The target is a DUF3630 domain-containing protein from Pseudomonas: MKNKIPPSELSIEKMHSGRSCLNLTSSVDWECFPDYADFILELLGGSIISKSDGADVRIWEVLIDNEYFFLAFDDFPVMITLESKSPQGDDYLPAFKALLVEKS

The starting binder is an antibody Fv: VH: QVQLVQSGAEVKKPGSSVKVSCKASGYTSTKLYIHWVRQAPGQGLEWMGIILLSVDYTYYNQRFKGRVTITADESTSTAYMELSSLRSEDTAVYYCARSVGLDGEFDYWGQGTLVTVSS VL: DIVMTQTPLSLSVTPGQPASISCRSSQSLVNSGGDNLLHWYLQKPGQSPQLLIYKASNRASGVPDRFSGSGSGTDFTLKISRVEAEDVGVYYCMQSFLLPRTFGQGTKLEIK

This is the structural model for those sequences.
Amino acid sequence: MKNKIPPSELSIEKMHSGRSCLNLTSSVDWECFPDYADFILELLGGSIISKSDGADVRIWEVLIDNEYFFLAFDDFPVMITLESKSPQGDDYLPAFKALLVEKS
Amino acid sequence: QVQLVQSGAEVKKPGSSVKVSCKASGYTSTKLYIHWVRQAPGQGLEWMGIILLSVDYTYYNQRFKGRVTITADESTSTAYMELSSLRSEDTAVYYCARSVGLDGEFDYWGQGTLVTVSS
Amino acid sequence: DIVMTQTPLSLSVTPGQPASISCRSSQSLVNSGGDNLLHWYLQKPGQSPQLLIYKASNRASGVPDRFSGSGSGTDFTLKISRVEAEDVGVYYCMQSFLLPRTFGQGTKLEIK
Repeated sequence: MKNKIPPSELSIEKMHSGRSCLNLTSSVDWECFPDYADFILELLGGSIISKSDGADVRIWEVLIDNEYFFLAFDDFPVMITLESKSPQGDDYLPAFKALLVEKS
Repeated sequence: QVQLVQSGAEVKKPGSSVKVSCKASGYTSTKLYIHWVRQAPGQGLEWMGIILLSVDYTYYNQRFKGRVTITADESTSTAYMELSSLRSEDTAVYYCARSVGLDGEFDYWGQGTLVTVSS
Repeated sequence: DIVMTQTPLSLSVTPGQPASISCRSSQSLVNSGGDNLLHWYLQKPGQSPQLLIYKASNRASGVPDRFSGSGSGTDFTLKISRVEAEDVGVYYCMQSFLLPRTFGQGTKLEIK
């Protein structure tokens, strides 16, 4: 079980929807995703609102600082991301990246 | 009791730089944002930028990008705003203010620092 | 940038009478949690601004109940039910919905 976030893996990019996402890690598998999600949310001060698991993805809705995000696991290739759902979410991601770098 | 205490008034010549400090005390939040706002004589409030005190996160109003630098010293809970290439139009009172969270209200303000730029 | 427009820019009120200040934003200030990210400040003569109302309608600590805020989306109002001499100063609305943060131009309240 991993308690660290390599700073070099943290990156912000734009999704096809036009919203931003924060790439977190490619080193956590399906079975470890729940513990990793709890770890990330503890560092950011967030909580899980709902869980949706498909055949090859896990998309959990989370609330951080009164804003909703998707914390997503994808298996093609393995990647965990924090996806913004709004312009406010886009503004939060750089601050969240900085917090994760400091606390890891 | 939260308190923001700023450095004293400064008189500067055009072309020089000024660095204003803002020391925060009495807070318990882990997500402390310090904002900088200025007010020219007889004018309204103008937001300059923000820093998250404990980490390397800043955002600048594009109007000031290139001339303003905001930094912090977490060990002393102090934020700094440096404005370079000063002009007479930069004469203003400079305030720091805090928010808890990025989208929060400014619940506490410093006392203001008058910066006068004159030739 | 979100443009914040206050009306009126100046207001002269007889003591004991009500006052109302409008603030309009160029776009909605409602976040996904349903909060209106619109705040009101009072700057008394010679002083720093102080928070009066946050998230459109919540009074800050120590603010008298004669101050109230209302509105949603793009249209917001600050009301003072009975103006007192200590209420003189300049009132500003501010949005915290997007970066950069922006203020209204201010409304100067005077006693007539």

The site combines target helices, including the stretch from Pro87 to Glu102, with a loop and strand spanning Asp65 to Tyr68. The heavy chain meets target Leu44, Asp65 and the helical surface from Asp91 onward, while the light chain meets Glu67, Pro87, Gln88 and Asp91. Numbering is sequential along each chain. All structures and binding changes described here are computed predictions, not measurements.

In trial 1, following heavy-chain p.Asp103Met, the antibody is predicted to bind more weakly. The CDR-H3 aspartate lies against target Tyr92 and hydrogen-bonds to it. A longer, nonpolar side chain may suit that spot poorly, although the variant cannot be placed reliably. The starting design remains the current lead.

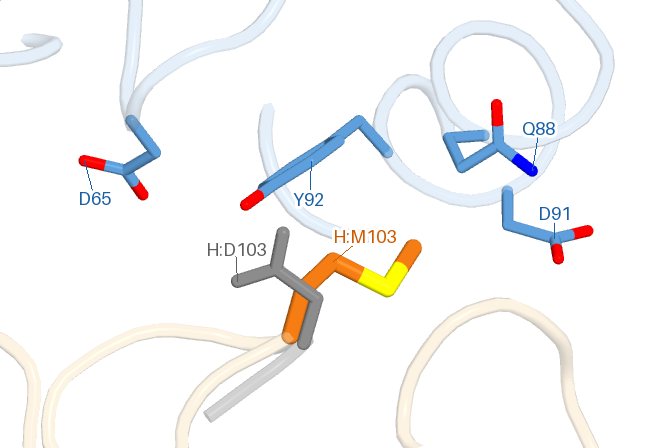
Heavy-chain p.Asp103Met, with the old side chain gray, the new one orange, and target Asp65, Gln88, Asp91 and Tyr92 blue. Dashes in these pictures mark polar contacts in a single prediction; the text goes by what most predictions agree on, which may be fewer bonds.

When trial 2 introduces heavy-chain p.Tyr57Trp + p.Asp103Ser, predicted binding is greatly weakened. Tyr57 in CDR-H2 rests on target Pro94 and Ala95, where a larger ring may not fit. However, the variant's binding geometry is uncertain, and either edit could be responsible.

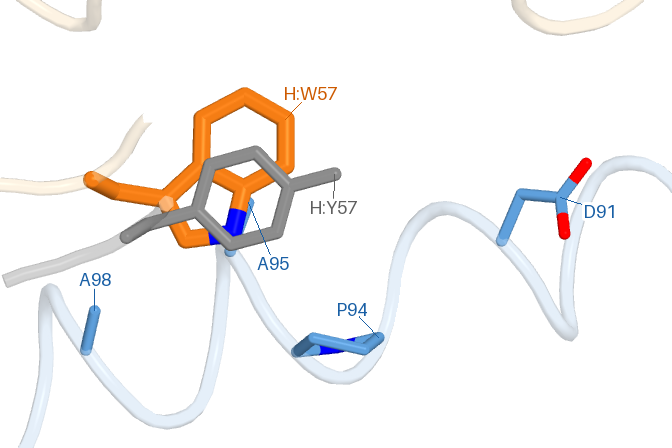
Heavy-chain p.Tyr57Trp beside target Asp91, Pro94, Ala95 and Ala98.

In trial 3, computed affinity following heavy-chain p.Tyr33Lys + p.Leu52Ile turns out far lower. Tyr33 only grazes target Ala95, while Leu52 sits against target Leu99. No dependable arrangement emerges for the variant. A new charge or altered branching could each disturb this nonpolar patch.

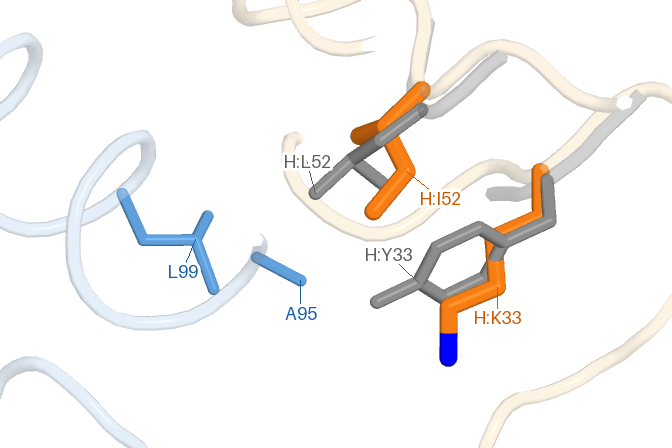
Heavy-chain p.Tyr33Lys + p.Leu52Ile, overlaid on the earlier design's pose, with target Ala95 and Leu99.

In trial 4, heavy-chain p.Asp103Ser + light-chain p.Ser32Thr has a roughly neutral influence on modelled binding. Ser103 still touches target Tyr92 and hydrogen-bonds to it through the binder's backbone. In CDR-L1, Thr32 trades a hydrogen bond with target Glu67 for packing against Tyr68. The heavy-chain aspartate thus appears replaceable, which casts suspicion on the tryptophan in trial 2. Neither edit is kept.

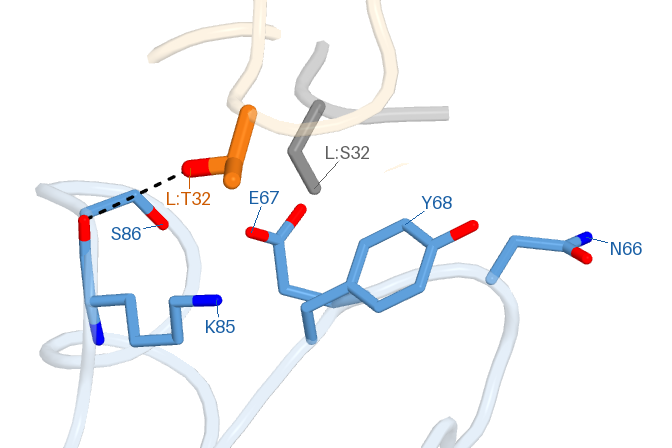
Light-chain p.Ser32Thr near target Asn66, Glu67 and Tyr68.

With heavy-chain p.Tyr57Phe + light-chain p.Phe97Gly in trial 5, predicted affinity falls sharply. The first edit removes a hydroxyl from the ring on target Pro94 and Ala95. The second removes the CDR-L3 side chain covering target Gln88 and may loosen that loop. The new contacts are uncertain, and the two effects cannot be separated.

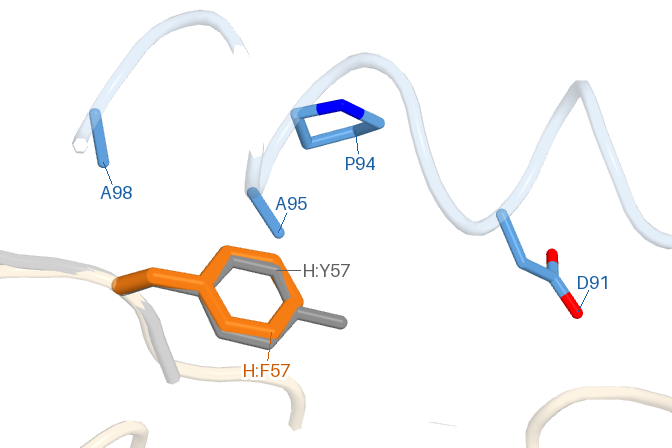
Heavy-chain p.Tyr57Phe facing target Pro94 and Ala95.

In trial 6, heavy-chain p.Ser54Gly makes for a better predicted binder. Serine and glycine alike only brush target Glu102, so their contacts do not explain the gain. Glycine allows backbone angles that other residues disfavor and may let CDR-H2 settle more comfortably. This variant becomes the current lead.

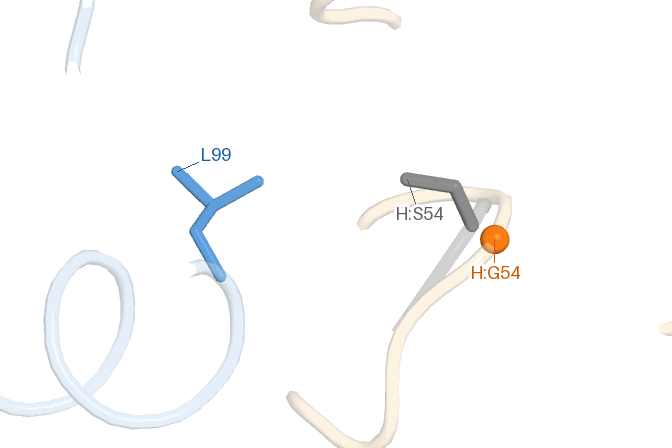
Heavy-chain p.Ser54Gly shown with target Leu99.

Following light-chain p.Phe97Pro + p.Leu98Ser in trial 7, the antibody is expected to bind much more weakly. Pro97 still meets target Gln88, but Ser98 gives up leucine's packing against target Pro87 and only skims Asp91. Heavy-chain Leu102 loses its contact with target Asp91, and heavy-chain Asp103 approaches the like-charged target Glu67. These costs seem to outweigh new hydrogen bonds from light-chain Asn31 and Ser32 to the target backbone at Asn66 and Tyr68.

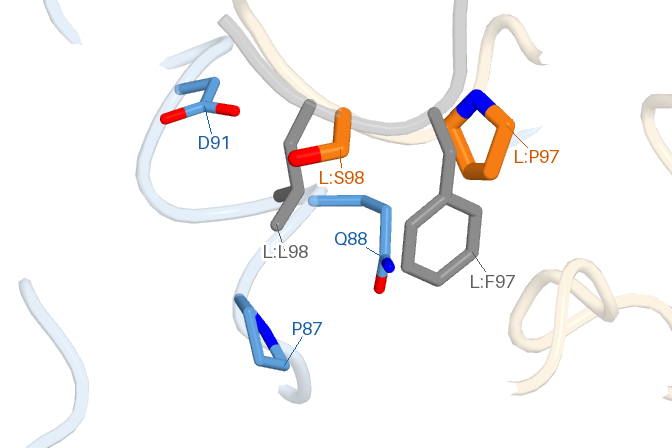
Light-chain p.Phe97Pro + p.Leu98Ser beside target Pro87, Gln88 and Asp91.

When trial 8 brings light-chain p.Asn31Met + p.Phe97Tyr into the current lead, modelled binding is weakened. Met31 leans on target Glu67, which asparagine hardly reaches, and Tyr97 adds a hydrogen bond to its packing against target Gln88. Meanwhile, light-chain Ser32 loses the contact with target Tyr68 that it has in the current lead. That loss may matter, and added contacts evidently do not guarantee a gain.

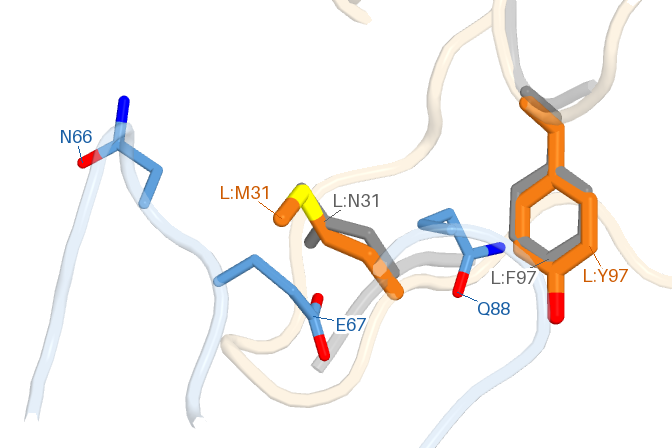
Light-chain p.Asn31Met + p.Phe97Tyr with target Asn66, Glu67 and Gln88.

In trial 9, predicted affinity following heavy-chain p.Tyr57Leu + light-chain p.Lys55Ser turns out far lower. Lys55 has no persistent contact with the target, so removal of the flat ring from target Pro94 and Ala95 is the likelier cause. With no trustworthy structure for the variant, an indirect role for the lysine remains possible.

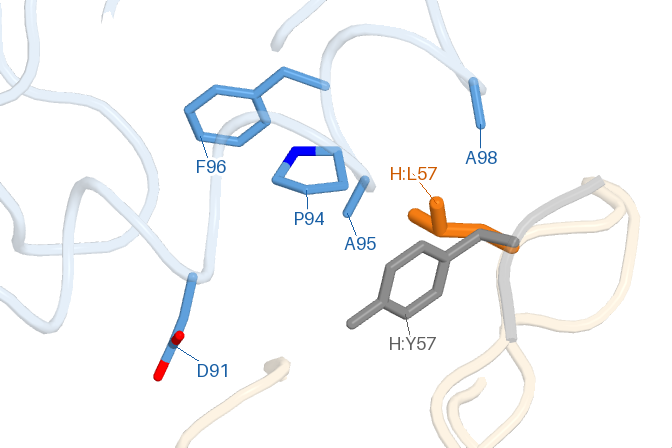
Heavy-chain p.Tyr57Leu, superimposed on the earlier design's pose, near target Pro94, Ala95 and Phe96.

In trial 10, light-chain p.Phe97Ile has an essentially neutral influence on computed binding. Isoleucine preserves the packing against target Gln88, and light-chain Leu98 now joins in. An aromatic ring therefore seems unnecessary here. The edit is not carried forward.

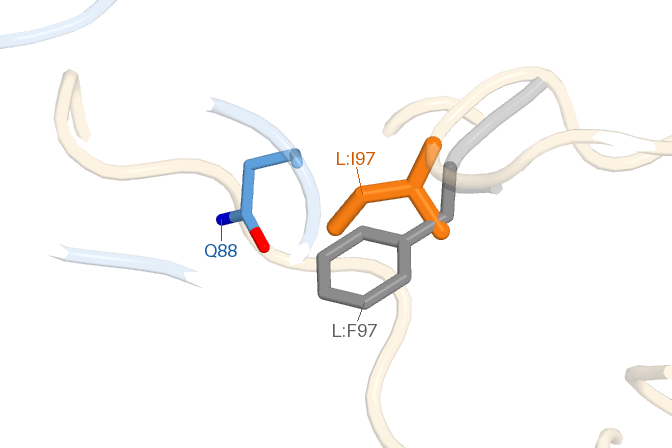
Light-chain p.Phe97Ile next to target Gln88.

With light-chain p.Ser32His + p.Phe97Leu in trial 11, predicted affinity rises. His32 keeps serine's hydrogen bond to target Glu67 and its contact with Tyr68, and also reaches Ser86. Leu97 stays against target Gln88, again joined by light-chain Leu98. Broader packing in either loop could account for the gain, and both edits enter the current lead.

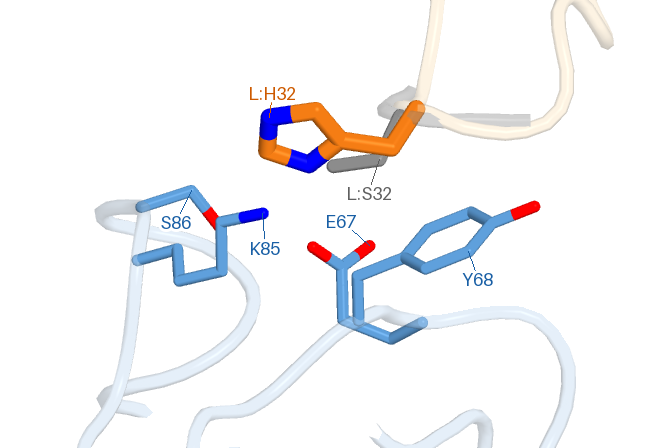
Light-chain p.Ser32His among target Glu67, Tyr68, Lys85 and Ser86.

In trial 12, light-chain p.His32Asp + p.Leu98Ser makes for a far worse predicted binder. Aspartate puts a negative charge where histidine bonds to the acidic target Glu67, and serine removes the nonpolar bulk lying on target Pro87 and Gln88. Repulsion and lost packing are both plausible, though the variant's placement is unresolved.

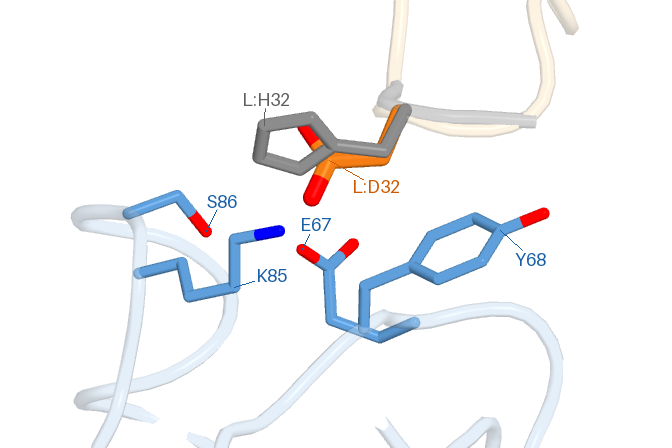
Light-chain p.His32Asp, overlaid on the earlier design's pose, with target Glu67, Tyr68 and Ser86.

Following light-chain p.His32Ser + p.Gly33Val in trial 13, the antibody is predicted to bind more strongly. The restored serine gives up target Ser86, but hydrogen-bonds to Glu67 and nestles against both Glu67 and Tyr68. Val33 supplies a side chain to rest on target Asn66, which glycine scarcely contacts. This is a plausible source of the gain, although valine is not tested alone. Both edits pass into the current lead.

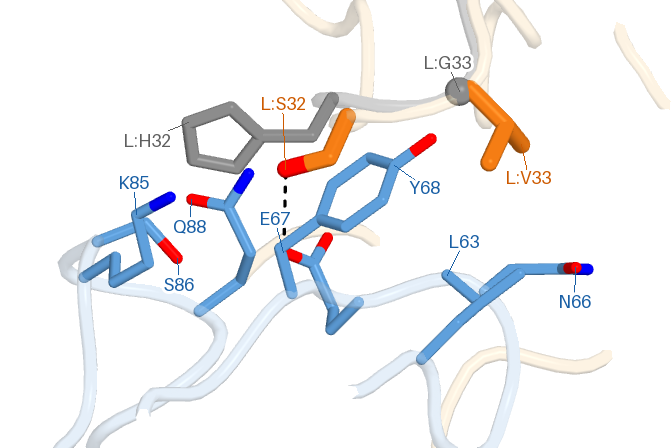
Light-chain p.His32Ser + p.Gly33Val near target Asn66, Glu67, Tyr68 and Ser86.

When trial 14 introduces heavy-chain p.Tyr57Met + light-chain p.Leu99Ser, computed binding is severely weakened. A flexible chain replaces the ring on target Pro94 and Ala95. Serine could in principle keep leucine's backbone hydrogen bond to target Asp91, but offers less surface to pack against it. The modelled complex is too uncertain to show what survives.

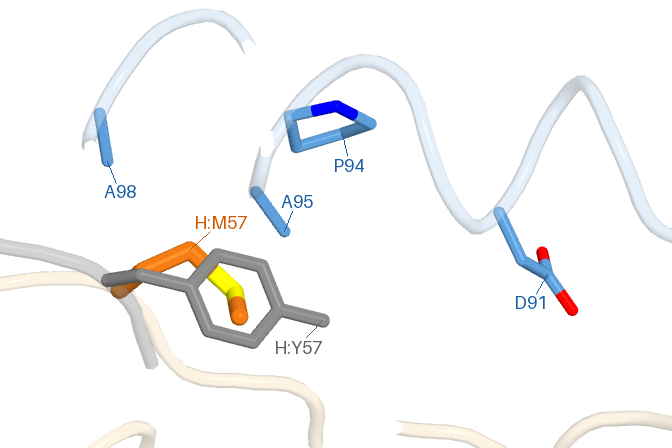
Heavy-chain p.Tyr57Met beside target Pro94, Ala95 and Ala98.

In trial 15, expected affinity following heavy-chain p.Leu102Tyr + light-chain p.Ser32Arg turns out much lower. Leu102 fits against target Asp91 and Tyr92, and Ser32 against target Glu67 and Tyr68. Although arginine complements glutamate in charge, both replacements are larger and may crowd the interface. No reliable structure confirms this.

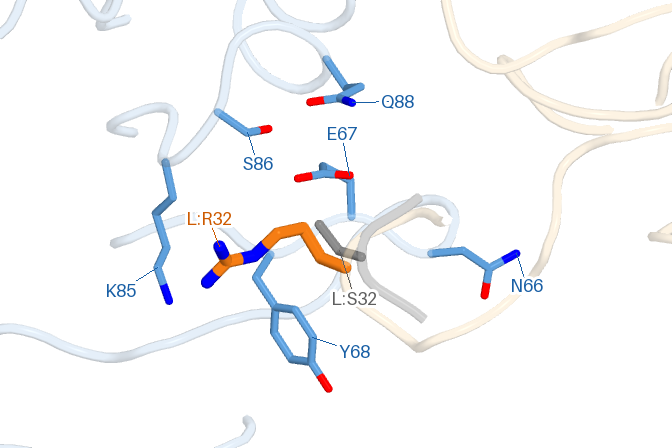
Light-chain p.Ser32Arg with target Glu67, Tyr68, Lys85 and Ser86.

In trial 16, light-chain p.Val33Ile + p.Leu99Phe strongly disfavors predicted binding. Ile33 keeps target Asn66 and adds Tyr68, while Phe99 retains the backbone hydrogen bond and packing with target Asp91. The losses appear in the heavy chain: Lys31 no longer packs against target Asp65, Leu102 leaves target Asp91, and Asp103 loses its hydrogen bond to target Tyr92. Extra light-chain bulk may be shifting the whole Fv.

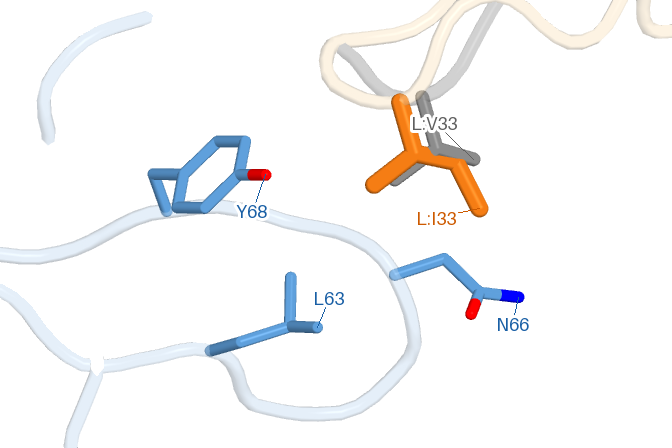
Light-chain p.Val33Ile near target Leu63, Asn66 and Tyr68.

With light-chain p.Leu99Trp in trial 17, modelled affinity falls steeply. Tryptophan still touches target Asp91 but loses the backbone hydrogen bond, and the same heavy-chain contacts disappear as in trial 16. New contacts with target Ala95, Asn66 and Tyr68 do not compensate. This single edit suggests that a large ring here unseats the neighboring heavy chain, and it implicates the phenylalanine in the previous trial.

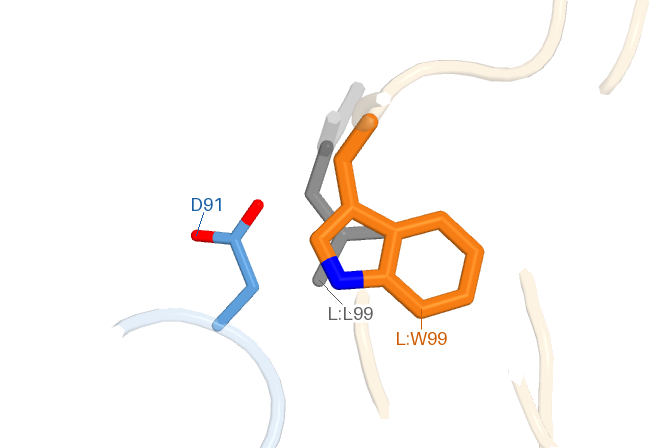
Light-chain p.Leu99Trp beside target Asp91.

The best design overall comes from trial 13. It carries heavy-chain p.Ser54Gly + light-chain p.Gly33Val + light-chain p.Phe97Leu, has a confidently modelled interface, and is predicted to bind far better than the start: VH: QVQLVQSGAEVKKPGSSVKVSCKASGYTSTKLYIHWVRQAPGQGLEWMGIILLGVDYTYYNQRFKGRVTITADESTSTAYMELSSLRSEDTAVYYCARSVGLDGEFDYWGQGTLVTVSS VL: DIVMTQTPLSLSVTPGQPASISCRSSQSLVNSVGDNLLHWYLQKPGQSPQLLIYKASNRASGVPDRFSGSGSGTDFTLKISRVEAEDVGVYYCMQSLLLPRTFGQGTKLEIK

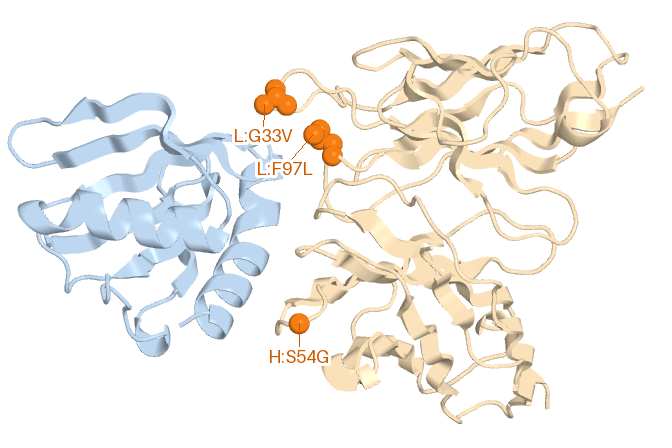
The final complex, with the target pale blue, the binder pale orange, and side chains that differ from the start as orange spheres.

On the target's helices, the predictions favor closely fitted, largely nonpolar side chains. In the heavy chain, Tyr57 covers target Pro94 and Ala95, Leu52 and Val55 meet target Leu99, and Leu102 lies on target Asp91 and Tyr92. Every variant lacking Tyr57 fares far worse, though each carries a second edit. Glycine is preferred to serine at heavy-chain position 54. In the light chain, leucines at 97, 98 and 99 cover target Pro87, Gln88 and Asp91.

Around this packing, the favored design places polar partners. Heavy-chain Lys31, never varied, forms a salt bridge with target Asp65 and a hydrogen bond to the backbone of target Leu44. A short polar residue at heavy-chain 103 bonds to target Tyr92, and light-chain Ser32 or His32 bonds to target Glu67, with light-chain Val33 resting on target Asn66.

The predictions argue most directly against tryptophan at light-chain 99 and methionine at heavy-chain 103. Paired edits also counsel against tyrosine at heavy-chain 102 and, in the light chain, aspartate or arginine at 32, glycine or proline at 97, serine at 98, and serine or phenylalanine at 99.